A minibinder against a Hamadaea MmcQ/YjbR family DNA-binding protein

The surface covered by this binder, on an MmcQ/YjbR family DNA-binding protein from Hamadaea, consisted mostly of strands and loops, with aromatic side chains set among glutamines and basic residues. All structures and binding effects here were computed, not measured, and may be mistaken.

Target sequence: MSDAQTARRLGLELPEAEDHSSAGFVQLRVRGKQFAWTFLDRAEPSGPREPEINVLAIRCTAADKQALLASDAEKFFTTDHYRGFPAILVRLAKVDDDELRELLIEGWRCQVPKKLAKEFDARHGA

Starting binder, 72 residues: MVRFSREQLIRMVDRSYPYLAGEDPREKALLEELRRRAEGGLSEEAIERLAEKYFPGEQQRREFLIEFYALQ

The binder's fourth helix made most of the contacts, lying across target F25, W37 and F85. Each round was compared with the reference, the best design up to that point.

Round 1 tried Y69R, which was expected to hurt binding badly. In the fourth helix, Y69 had rested against target R29 and shared a backbone hydrogen bond with target Q34. The variant had no reliable pose, possibly because arginine brought a positive charge up against R29.

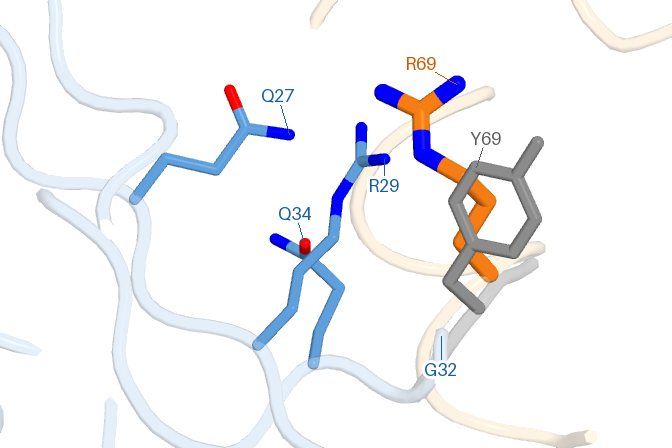
Y69R near target R29 and Q34, with the old side chain gray, the new one orange and target residues blue. Dashes in these pictures mark polar contacts in a single prediction; some don't hold up in repeat predictions, and the text doesn't count them.

Round 2 paired I66N with A70V, and the prediction was that they would hurt greatly. On the same helix, I66 had touched target F25, Q27, Q34 and W37, while A70 sat against target W37 and F85. The complex could not be modelled confidently. Valine may have crowded the alanine's site, but neither swap was isolated.

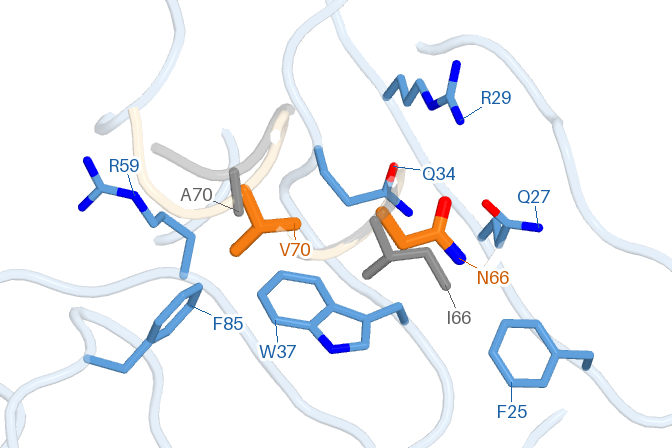
I66N and A70V, laid onto the earlier pose, near target F25, W37 and F85.

In round 3, R62H with I66N was expected to hurt severely. Binder R62, a turn before I66, had also leaned on target F25. Changing both could have loosened the packing around that ring, though no dependable pose emerged to show it.

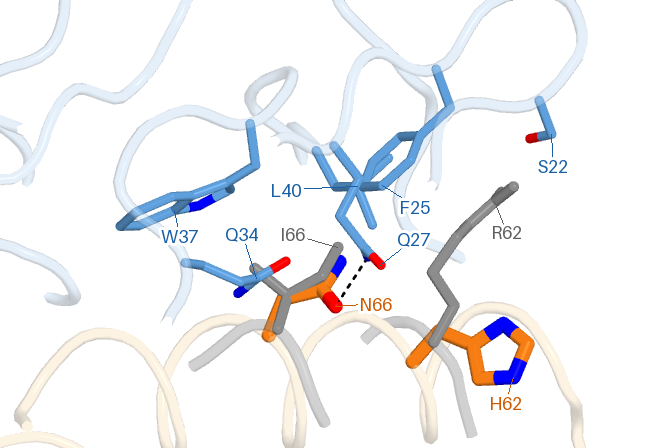
R62H and I66N near target F25, Q27 and W37.

A70K, in round 4, was predicted to hurt a great deal. Besides meeting the target's aromatic rings, A70 had hydrogen-bonded through its backbone to target R59 and Q111. The variant's placement was uncertain, and so close an approach probably left no room for a long, charged lysine.

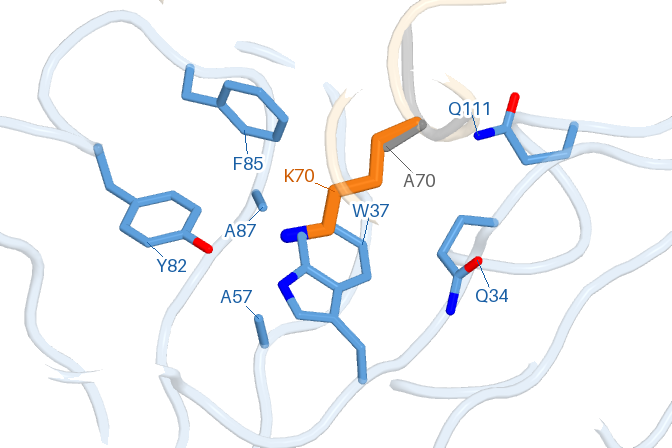
A70K, laid onto the earlier pose, near target W37, F85 and Q111.

Round 5 combined R62H and E63F, which were expected to help. Position 62 exchanged packing against target F25 for a hydrogen bond to target Q27. Position 63 lost its salt bridge to target R42, but the phenylalanine kept contact with target L40 and R49 and added F25 and P51, largely nonpolar company suited to a ring. Binder D24 and E27 took over the pairing with R42. Both swaps entered the reference.

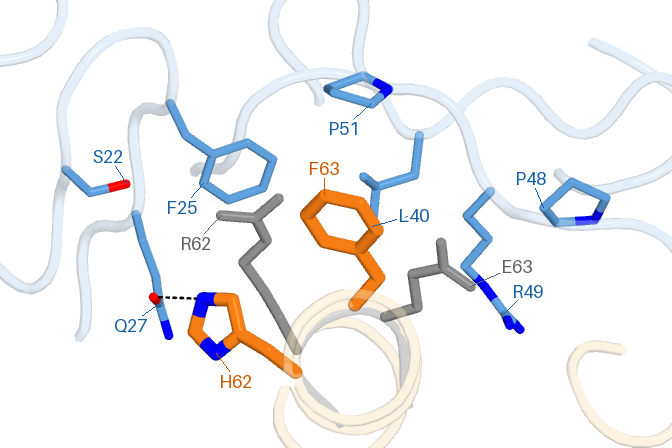
R62H and E63F near target F25, Q27, L40 and P51.

Round 6 brought E67Y and A70I, a pair expected to hurt heavily. Binder E67 had formed a salt bridge with target R49 and hydrogen bonds with target H81 and Y82. Tyrosine removed that charge, and isoleucine added bulk at position 70. Either could explain the lack of a credible pose.

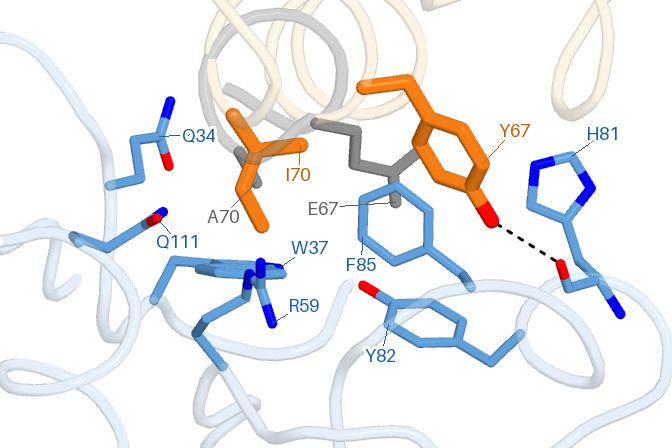
E67Y and A70I near target W37, H81, Y82 and F85.

F63S came in round 7 and was expected to hurt. Serine retained contact with target R49 but lost F25, L40 and P51, and binder D24 lost its bridge to target R42. A small polar side chain apparently covered too little of this patch.

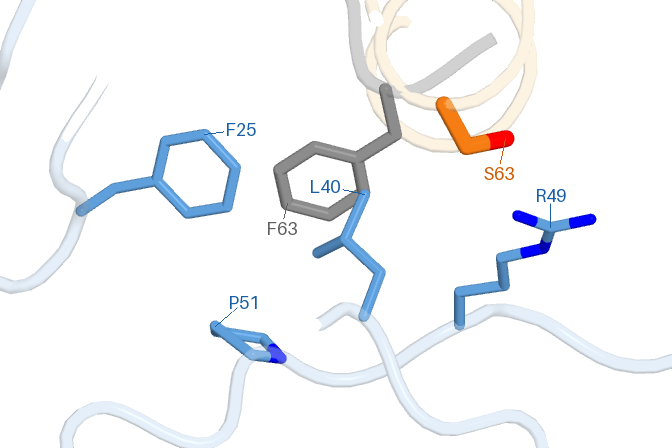
F63S near target F25, L40, R49 and P51.

For round 8, R15Y and Q72M together were predicted to hurt. In the first helix, tyrosine removed a positive charge near target R59 but only grazed target P86. At the binder's last position, methionine stayed against target K33 but lacked glutamine's hydrogen bond to the target G32 backbone. That loss may have outweighed any relief from repulsion.

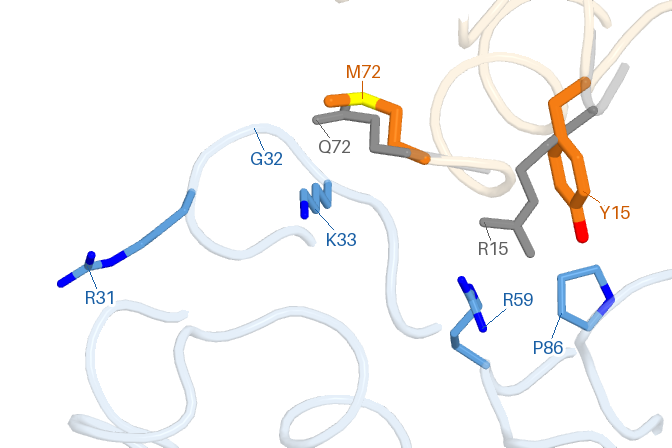
R15Y and Q72M near target G32, K33, R59 and P86.

Round 9 tested I66D, expected to hurt sharply. No trustworthy pose remained. Putting a carboxylate where isoleucine had met target F25 and W37 probably carried a high cost, since a buried charge must shed its water.

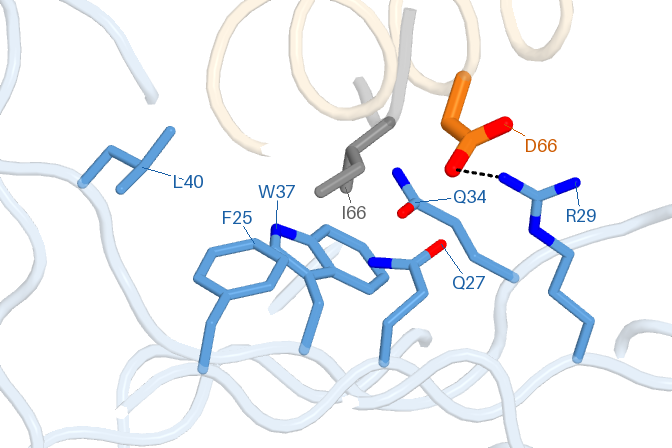
I66D near target F25, Q27, Q34 and W37.

The swap in round 10, F63N, was expected to hurt. Asparagine touched target L40 and made a backbone hydrogen bond to target R49, but lost the ring's contacts with target F25 and P51. Binder D24 and E27 also let go of target R42. As with serine, polarity seemed a poor substitute for a broad nonpolar face.

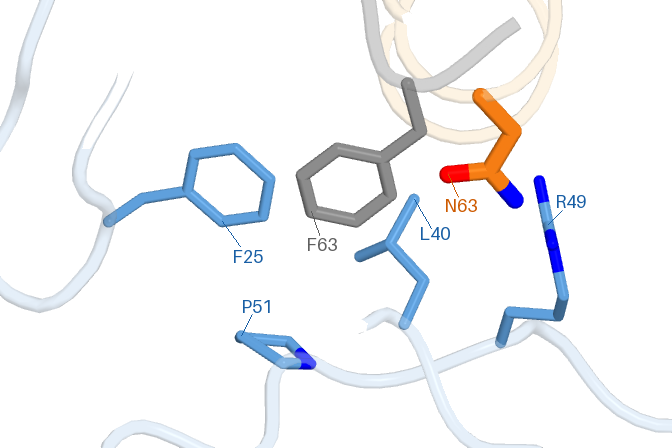
F63N near target F25, L40, R49 and P51.

Round 11 joined E27D to F64Y and was predicted to hurt binding. From the second helix, E27 had bridged to target R42 and R49, whereas aspartate, one carbon shorter, held no lasting contact. Binder Y64 only brushed R49, against which F64 had packed. Either change could have weakened the hold on these arginines.

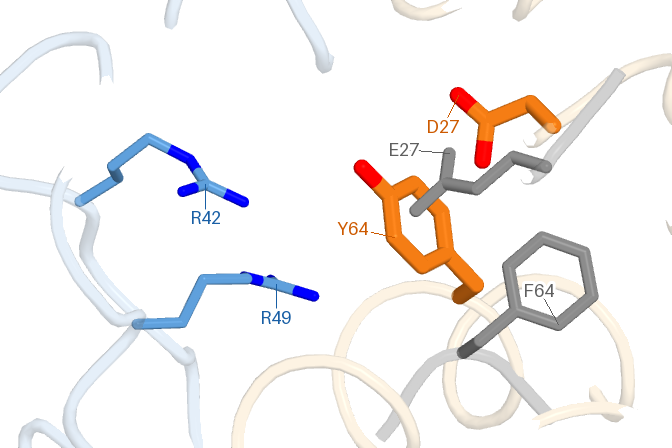
E27D and F64Y near target R42 and R49.

In round 12, L20Y plus Q72E was expected to hurt. Tyrosine in the first helix settled against target H81, which leucine had scarcely reached. Glutamate kept contact with target K33 but lost the bond to the G32 backbone, perhaps because its side chain cannot donate a hydrogen bond. Binder H62 also lost its bond to target Q27, though other contacts formed, leaving the cause unclear.

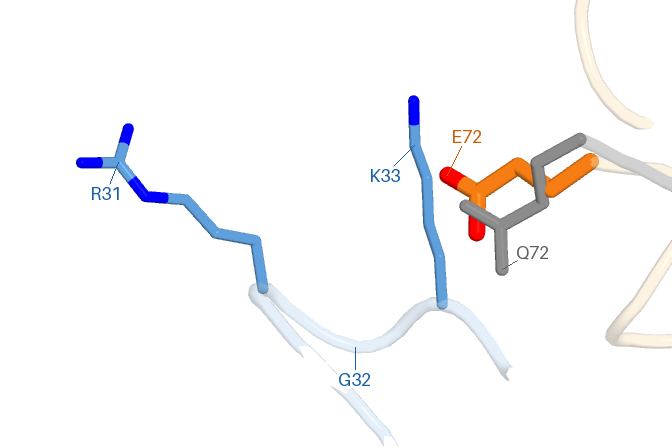
Q72E near target R31, G32 and K33.

Y19F and L71N made up round 13 and were expected to hurt markedly. Binder Y19 had lain against target G84 and F85 and hydrogen-bonded to the G84 backbone, while L71, just past the fourth helix, covered target F85 and P86. The swaps removed a hydroxyl and a nonpolar side chain from beside one target loop, and the binder could no longer be placed reliably.

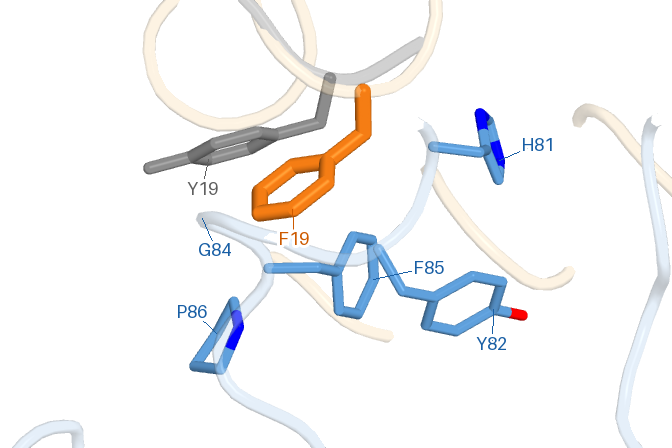
Y19F, laid onto the earlier pose, near target H81, G84 and F85.

Round 14 tried E27W alone, predicted to hurt badly. Tryptophan could not replace glutamate's salt bridges to target R42 and R49, and its bulk may also have contributed to the absence of a clear pose.

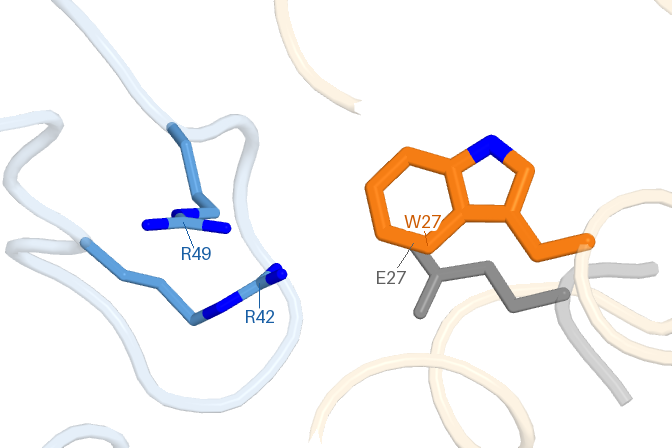
E27W near target R42 and R49.

With E27R and E67A, round 15 was expected to hurt binding severely. Both glutamates had paired with target R49, and E67 had also bonded to target H81 and Y82. No convincing complex formed, plausibly because two acids were gone and a positive charge was added near the target's arginines.

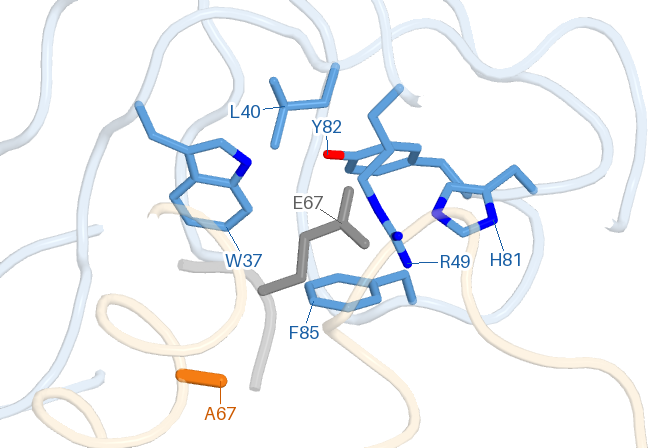
E67A, laid onto the earlier pose, near target R49, H81 and Y82.

Round 16 combined R3K with I66N, which were expected to help greatly. In the binder's opening loop, R3 had made no stable contact, whereas lysine formed a salt bridge with target E18. N66 left target F25, stayed against W37 and hydrogen-bonded to Q27 and Q34, natural partners for an amide. The pose shifted, bringing binder Q59 onto target F25 and binder F4 onto target G32, while binder D24 lost its bridge to target R42. Both swaps joined the reference. This design differed from that of round 3 only by E63F and R3K, suggesting that asparagine's value depended on the surrounding sequence.

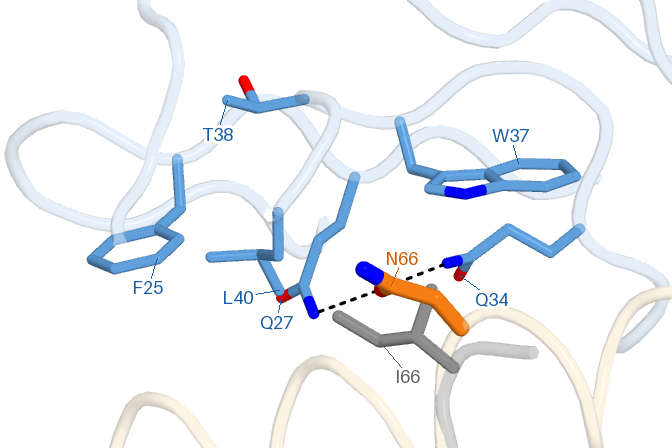
I66N near target F25, Q27, Q34 and W37.

F4Y, in round 17, was expected to help. Tyrosine preserved the ring's contact with target G32 and added a hydrogen bond to its backbone, presumably through the hydroxyl. Binder A70 also gained contact with target Q34, and the swap was kept.

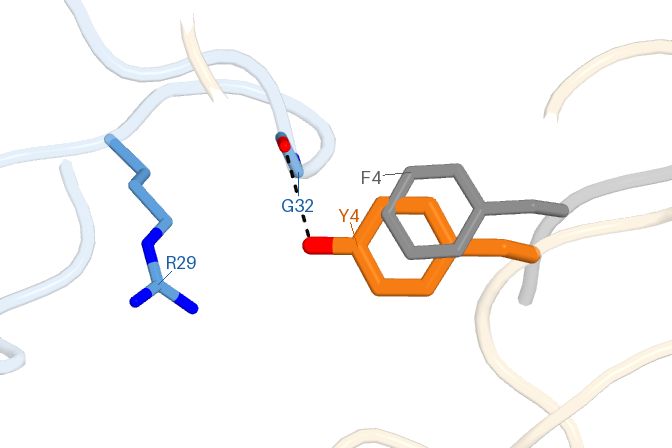
F4Y near target R29 and G32.

The best design carried R3K, F4Y, R62H, E63F and I66N, and was predicted to bind far better than the start, with a confidently modelled interface.

Final binder: MVKYSREQLIRMVDRSYPYLAGEDPREKALLEELRRRAEGGLSEEAIERLAEKYFPGEQQRHFFLNEFYALQ

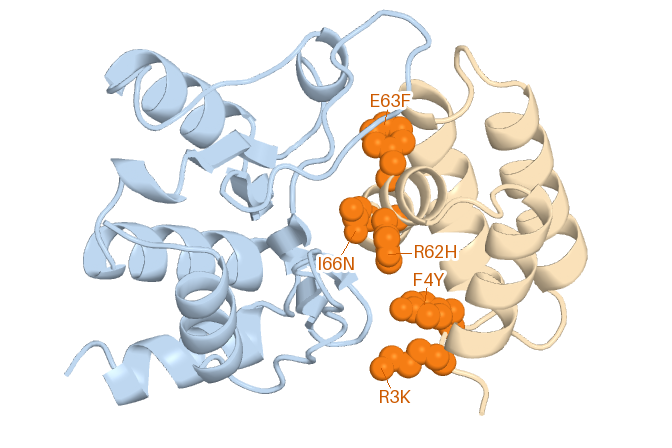
The final complex, with the target pale blue, the binder pale orange and side chains changed from the start as orange spheres.

The predictions favored an interface carried by the binder's fourth helix: a small alanine at 70 against target W37 and F85, tyrosine at 69 against target R29, and glutamate at 67 bonding to target H81 and Y82. Phenylalanine beat small polar residues at 63, although its target partners had become R49 and H81 by the end. Binder H62 and N66 supplied hydrogen bonds to the target's glutamines, but N66 succeeded only alongside K3 and F63.

Around that helix, the favored design had lysine at 3 for target E18, tyrosine at 4 and glutamine at 72 for the target G32 backbone, and Y19 and L71 beside target F85. Glutamate at 27 outperformed every variant tried there, all before the pose shifted. The predictions argued against bulk at 70, arginine at 69, aspartate at 66 and removal of the acid at 67, although the evidence for positions 3, 19, 62, 67, 71 and 72 came only from paired swaps.